# Recognizing a strand edge on the phospholipase A2 receptor

An exposed β-strand edge offers hydrogen bonds that water can also satisfy, so a binder must match both the backbone and the side chains around it. On the C-type lectin domain of the secretory phospholipase A2 receptor from Pongo abelii, such an edge lies beside a largely nonpolar helix face.

Target sequence: HGGFCYKIDTVLRSFDQASSGYYCPPALVTITNRFEQAFITSLIGSVVKMKDSYFWIALQDQNDTGEYTWKPAGQKPEPVQYTHWNAHQPRYSGGCVAMRGRHPPGRWEVKHCRHFKAMSLC

Starting minibinder, 65 residues: MRIIEVVLGNIRFIESDEYYALIARKDNEILVVYFPKGITREEFLREAIEKLKEHGFDVSAVESQ

This is the structural model for those sequences.
């Protein structure tokens, strides 16, 4: 209602696994405003202490068009208005997006959808 | 801003001037329930316990309060 419920899956998985809806029900998170992003940033900084941790979010460039869109499982792609890209990101097209856990926490980076493994923010 | 944290086993309750949050761990999952102020602590806990149960978390430590 007026609050948020998030789940973190701490098993490292490819984006394809994380986005299937099975391991991260109902879907990977979408983030549409700076207030939601600020809360998530504070949260992951307080609960995960490891350097170099990453968290999948529901953002990808599925058709290698150069444009990243929100595509939570079972839903239509949605255009992106709010972004929180790290410096020099996105680095390439056709990738999947993970949020950094530290240095700086919360920033979005493009990673390889099949080869990179990360935790998941659901 | 003042933040109060209470730890009950695998569950952490956090209250600040602006929000309530509950963080629960089990196996390979962390569940977080968050509400901005505008509800009471009791209303928040009721919602958070419901979410914990929905996700298969053990709520006995919280309910025994």
């Amino acid at each position: 209602h007026g609050g948020f419920c998030y789940k973190i899956d701490t098993v490292l998985r490819s984006f394809d696994q994380a986005s299937s809806g099975y391991y991260c029900p109902p879907a990977l998170v979408t983030i549409t405003n700076r207030f939601e992003q600020a809360f998530i940033t504070s949260l992951i900084g307080s609960v995960v202490k490891m350097k170099d941790s990453y968290f999948w979010i529901a953002l990808q460039d599925q058709n290698d068009t150069g444009e990243y869109t929100w595509k939570p499982a079972g839903q239509k792609p949605e255009p992106v208005q709010y972004t929180h890209w790290n410096a020099h990101q996105p680095r390439y097209s056709g990738g999947c997006v993970a949020m950094r856990g530290r240095h700086p926490p919360g920033r979005w980076e493009v990673k390889h959808c099949r080869h990179f493994k990360a935790m998941s923010l659901c | 801003m003042r933040i109060i944290e209470v730890v009950l086993g695998n569950i952490r309750f956090i209250e600040s001037d602006e929000y309530y949050a509950l963080i629960a761990r089990k196996d390979n999952e962390i569940l977080v329930v968050y509400f901005p102020k505008g509800i009471t602590r009791e209303e928040f806990l009721r919602e958070a316990i419901e979410k914990l149960k929905e996700h298969g978390f053990d709520v006995s430590a919280v309910e025994s309060q």

The binder's fourth strand and the preceding loop pair with the backbone of target Phe4, Tyr6, Ile8 and Thr10, while its third strand faces the target helix. All structures and effects described here come from computation, not experiment. Each mutant is built from and compared with the template, the best design so far.

## R12K

The R12K variant probably binds about as strongly as the template. Neither arginine nor lysine makes a lasting target contact from this second-strand position, so the exchange has little to disturb. The template stays.

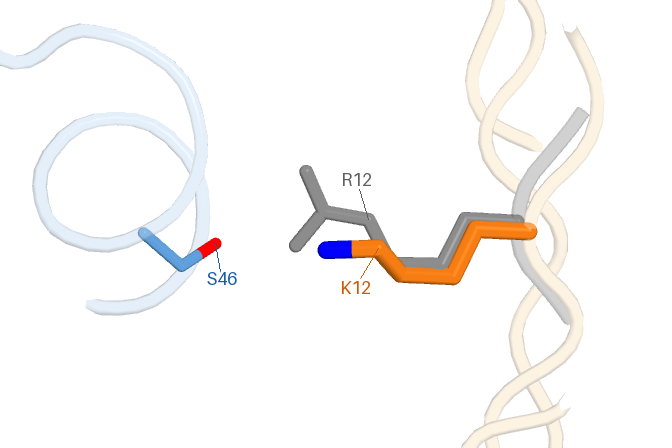
R12K near target Ser46, with the old side chain gray, the new one orange and target residues blue. Here and below, any dashes link polar atoms that lie close in one sampled model; a bond that most other predictions lack is treated as absent in the text.

## I23A/L31I

The complex bearing I23A/L31I is likely no different in stability from the template's. On the third strand, alanine only grazes target Val47, against which isoleucine rests. On the fourth, residue 31 shifts from target Cys5 to Lys7. Binder Val32 also loses target Phe39, and binder Lys51 loses Cys5. These changes may be minor or may offset one another, and neither mutation is kept.

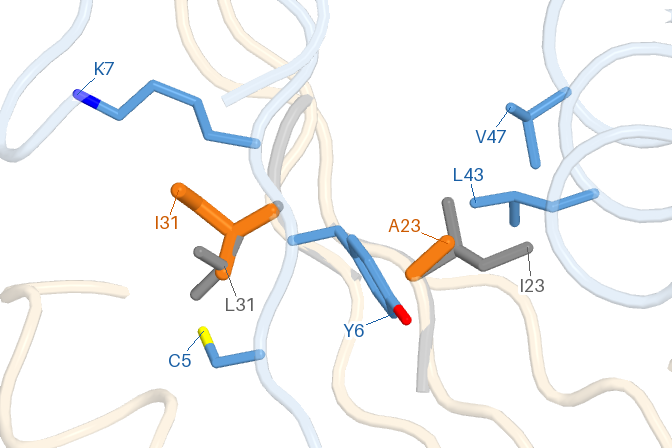
I23A/L31I with target Cys5, Tyr6, Lys7, Leu43 and Val47.

## V32A

With V32A, the binder's predicted affinity rises. Alanine preserves this fourth-strand position's backbone hydrogen bond with target Tyr6 and its contacts with Phe39 and Leu43. Meanwhile, binder Tyr19 and Ala21 reach Phe39, and binder Leu31 reaches target Lys7. A smaller side chain plausibly lets the sheet settle closer to the helix. This mutant becomes the template.

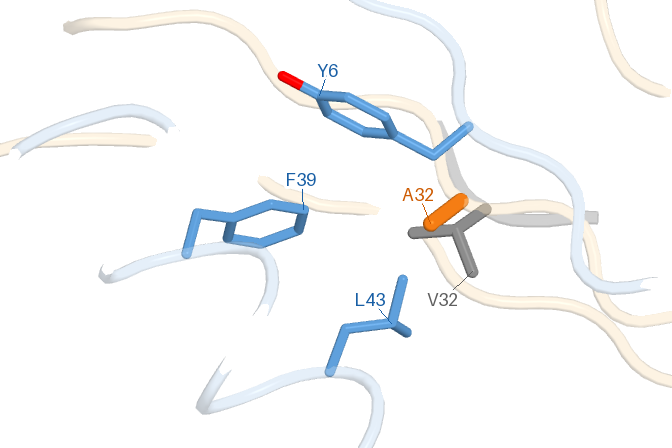
V32A with target Tyr6, Phe39 and Leu43.

## R12K in the Ala32 background

Here the R12K variant probably binds about as well as the template. Binder Arg12 now hydrogen-bonds to target Ser46, which lysine merely brushes, and the mutant also loses the contact between binder Ala32 and target Phe39. An exposed hydrogen bond competes with water, which may explain the indifference. Arginine remains.

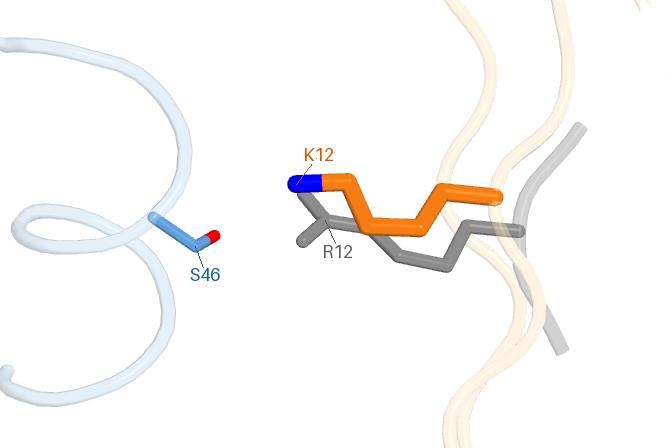
R12K beside target Ser46.

## N28G

The complex formed with N28G is likely looser. Binder Asn28, in the loop before the fourth strand, pairs backbone to backbone with target Thr10 and lies against Val11. Glycine retains a hydrogen bond to Thr10 but loses both the pairing and the Val11 contact. Its flexibility may fray this end of the joined strands, and the mutation is dropped.

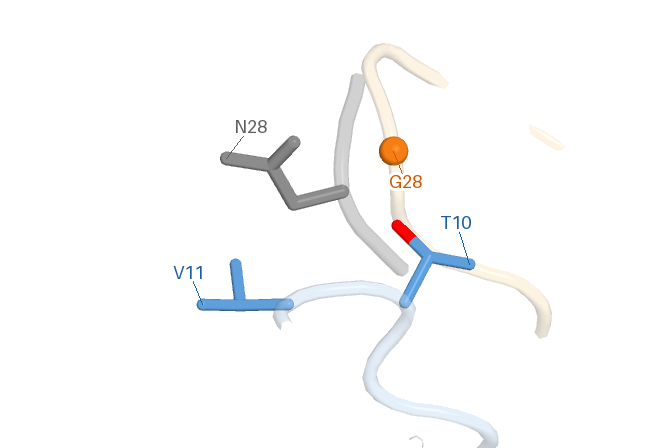
N28G with target Thr10 and Val11.

## Y34K/K51Y

Modified by Y34K/K51Y, the binder gains predicted affinity. On the fourth strand, Lys34 gives up tyrosine's packing against target Phe4 but keeps the backbone bond to it, and still touches Phe39, presumably through its methylene groups. On the binder's helix, residue 51 moves from target Cys5 to His1.

Binder Val33 now meets target Gly3 and Cys5, while binder Leu31 loses Cys5 and Ala32 loses target Phe39. This repacking may underlie the gain, although neither mutation can be credited alone. Both enter the template.

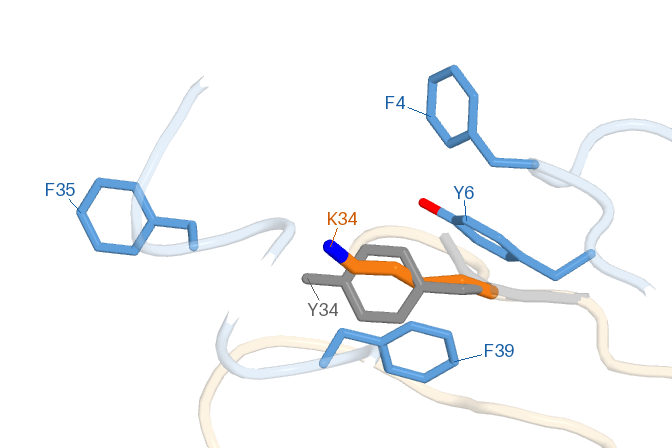
Y34K with target Phe4, Tyr6, Phe35 and Phe39.

## I23R/Y51M

The I23R/Y51M variant probably binds far less strongly. In the template, binder Ile23 sits against target Leu43 and binder Tyr51 against His1. The mutant cannot be placed reliably on the target, so its contacts are unknown. Forcing a long, charged side chain onto the nonpolar helix face is a plausible cause, given that alanine was tolerated there in an earlier pair, but Y51M may contribute. Both are discarded.

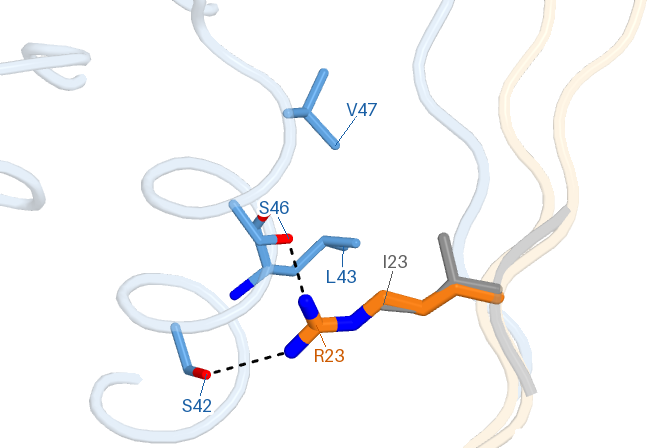
I23R with target Ser42, Leu43, Ser46 and Val47.

## M1G

The complex bearing M1G is likely tighter. Neither methionine nor glycine at the binder's amino terminus holds a steady contact with the target. Elsewhere, binder Arg25 gains a hydrogen bond to the backbone of target Val47, and binder Tyr51 parts from His1. The contacts offer no direct explanation. Gly1 is carried forward.

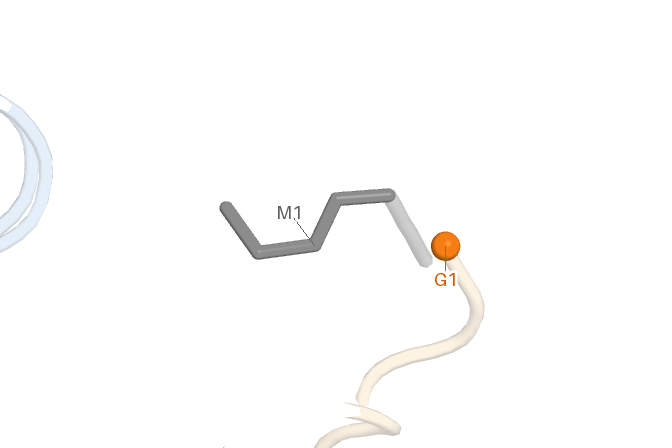
M1G, with no target residue near enough to be drawn.

## I30Y/K34M

With the fourth-strand mutations I30Y/K34M, computed affinity falls. Tyr30 meets the same target residues as isoleucine, namely Ile8, Thr10 and Val47, and Met34 adds packing against Phe4. Both keep their backbone bonds.

However, binder Arg25 and Glu54 lose hydrogen bonds to target Val47 and His1, binder Val33 leaves Gly3, and binder Glu29 approaches the like charge of target Asp9. A bulky ring at position 30 may displace its surroundings, though its effect is not isolated. The template stands.

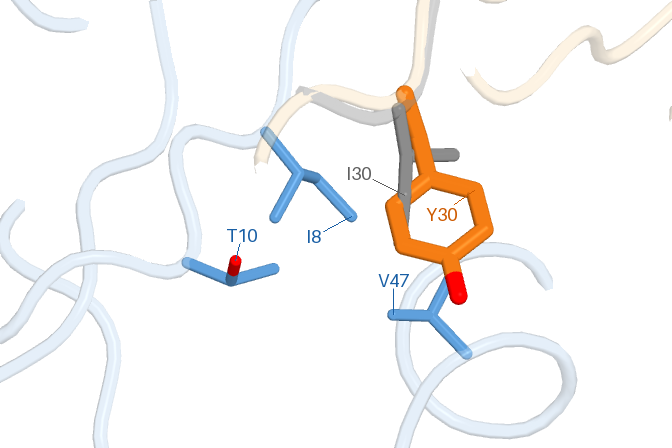
I30Y with target Ile8, Thr10 and Val47.

## R12E/E29F

The R12E/E29F variant probably binds much more weakly. Glu12 loses arginine's glancing contact with target Ser46. On the fourth strand, Phe29 lies across target Lys7 and Asp9 but cannot replace glutamate's salt bridge to Lys7. Binder Asn28 gains a hydrogen bond to Asp9, while binder Arg25, Ile30 and Val33 lose side-chain contacts to target Val47, Ile8 and Gly3, respectively. The charge reversal and the lost ion pair cannot be separated here, and neither mutation is retained.

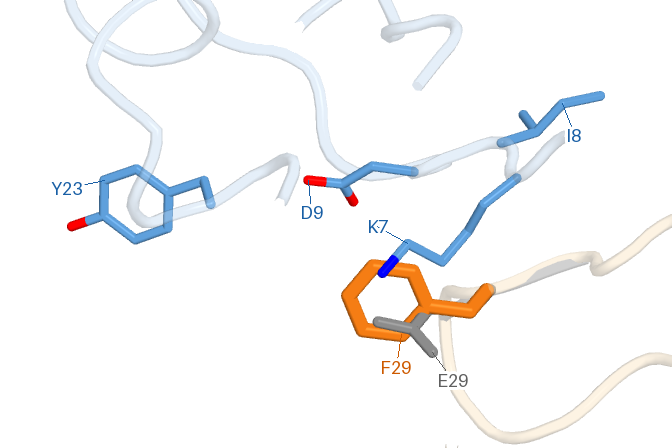
E29F with target Lys7, Ile8, Asp9 and Tyr23.

## R25F/E29I

The complex with R25F/E29I is likely about as tight as the template's. Third-strand Phe25 forfeits the hydrogen bond to target Val47, Ile29 trades the salt bridge for packing across target Lys7 and Asp9, and binder Leu31 leaves Lys7.

Compensation may come from new hydrogen bonds, binder Asn28 to target Asp9 and binder Glu47 to target Gly2, and from binder Tyr51 returning to His1. The salt bridge thus appears dispensable in this setting, which casts suspicion on Glu12 or the Phe29 ring in the previous mutant. The template is unchanged.

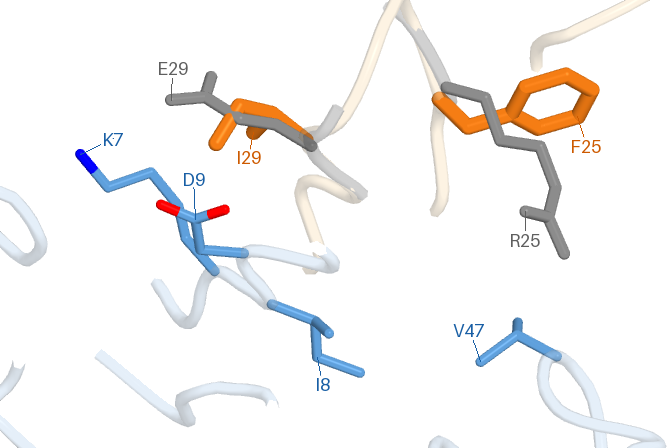
R25F/E29I with target Lys7, Ile8, Asp9 and Val47.

## A21V/D27P

Through A21V/D27P, the binder's modelled affinity rises. Third-strand Val21 meets target Phe39 as alanine does, but offers more nonpolar surface. In the loop, Pro27 skims target Thr10, where aspartate has no stable contact, while binder Ile30 loses its packing with Ile8. Better filling beside Phe39 and a stiffer loop are both reasonable explanations. The pair joins the template.

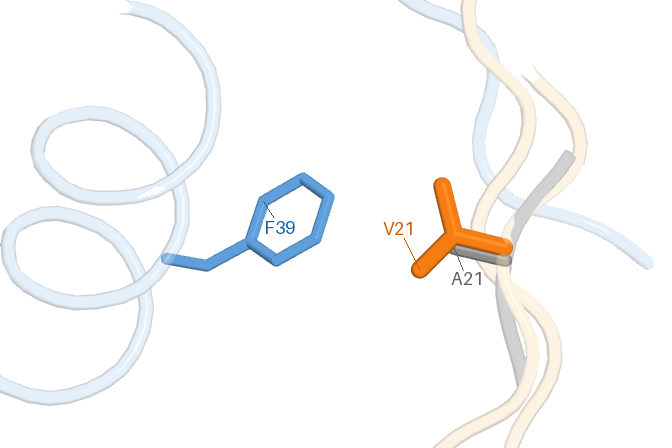
A21V beside target Phe39.

## E54R

The E54R variant probably binds about as strongly as the template. Glu54, on the binder's helix, hydrogen-bonds to target His1, whereas arginine finds no regular partner. This bond to the end of the target chain seems to contribute little. Glutamate stays.

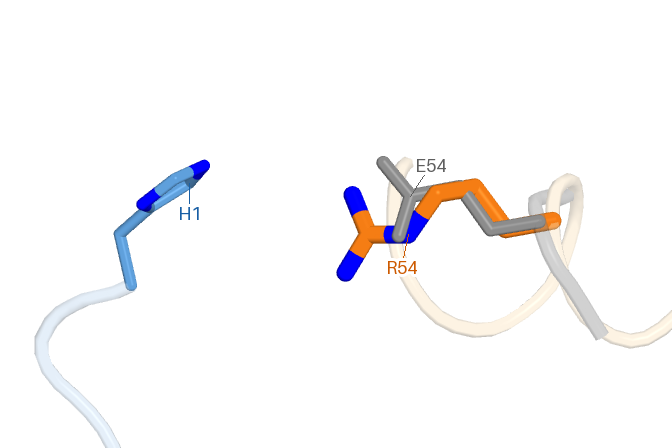
E54R near target His1.

## I30F/E54D

The complex bearing I30F/E54D is likely looser. Phe30 keeps isoleucine's contacts and adds packing against target Ile8, while the shorter Asp54 loses His1. Binder Tyr51 gains target Cys5, but binder Arg25 again loses Val47 and Val33 loses Gly3. Since E54R sheds the His1 bond without evident cost, the aromatic ring is the likelier cause, echoing I30Y/K34M. The pair is set aside.

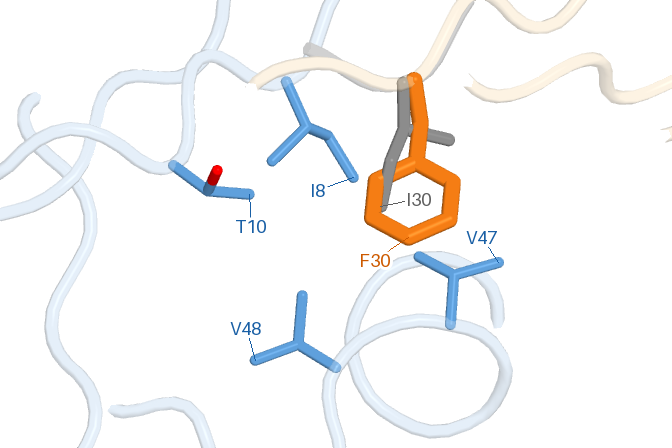
I30F with target Ile8, Thr10, Val47 and Val48.

## Y51R/E54K

With Y51R/E54K in the binder's helix, expected affinity falls. Tyrosine's packing against target His1 gives way to faint arginine contacts with His1, Gly3, Phe4 and Cys5. Lys54 loses the His1 hydrogen bond, and binder Val33 leaves Gly3. Because a positive charge at position 54 is tolerated alone, replacing the ring probably matters more, though the charges could act together. Neither mutation is kept.

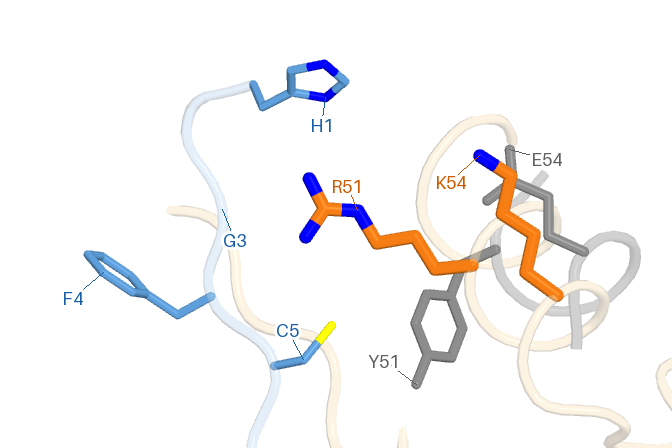
Y51R/E54K with target His1, Gly3, Phe4 and Cys5.

## F35Y

The F35Y variant probably binds far less strongly. Binder Phe35, on the fourth strand, covers target Gly2 and Gly3, whereas tyrosine retains only Gly3. Binder Val33 loses Gly3, and binder Tyr51 gains Cys5. Glycines let a ring approach the backbone closely, so the added hydroxyl may lack room or a hydrogen-bonding partner. Phenylalanine remains.

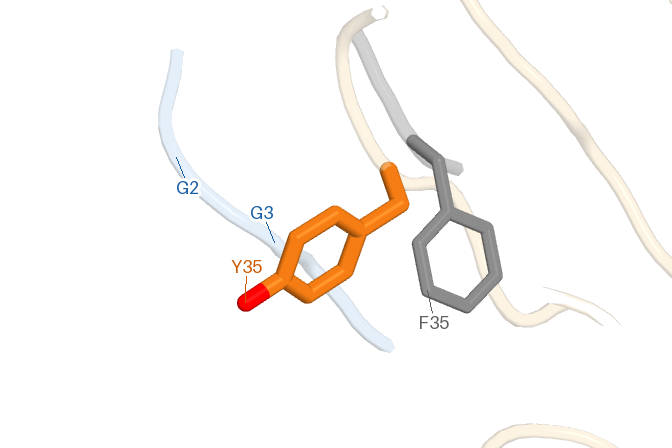
F35Y with target Gly2 and Gly3.

## The resulting design

The best design combines M1G/A21V/D27P/V32A/Y34K/K51Y. It is predicted to bind far better than the starting design, and its interface is modelled with confidence.

Final sequence: GRIIEVVLGNIRFIESDEYYVLIARKPNEILAVKFPKGITREEFLREAIEYLKEHGFDVSAVESQ

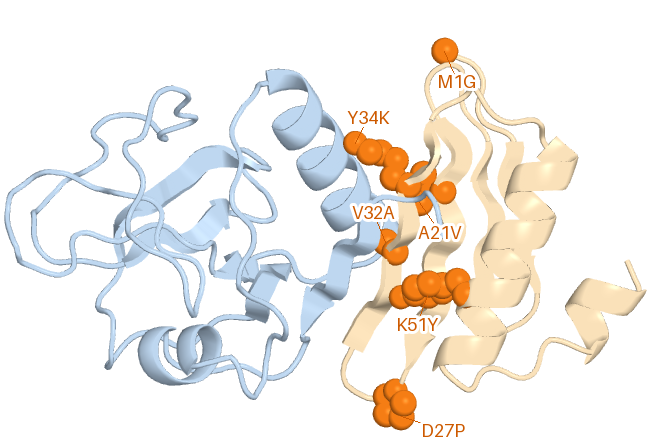
The final complex, with the target pale blue, the binder pale orange and side chains that differ from the start as orange spheres.

## What this target wants

The predictions favor a binder that extends the target's sheet, pairing positions 28, 30, 32 and 34 with target Thr10, Ile8, Tyr6 and Phe4. Toward the target helix, they favor a small alanine at 32 amid the nonpolar surfaces of binder Tyr19, Val21, Ile23 and Ile30. Near the target's amino terminus, they favor phenylalanine at 35. Binder Lys34 with Tyr51, and Val21 with Pro27, are supported only as pairs, and the preference for Gly1 is unexplained.

The clearest things to avoid are glycine at 28 and tyrosine at 35. Paired mutations also argue, less directly, against aromatic rings at 30, arginine at 23 or 51, and Glu12 combined with Phe29. The polar side-chain bonds from positions 12, 25, 29 and 54 can be lost in some settings without predicted cost, so backbone pairing and well-sized nonpolar side chains appear to deserve priority.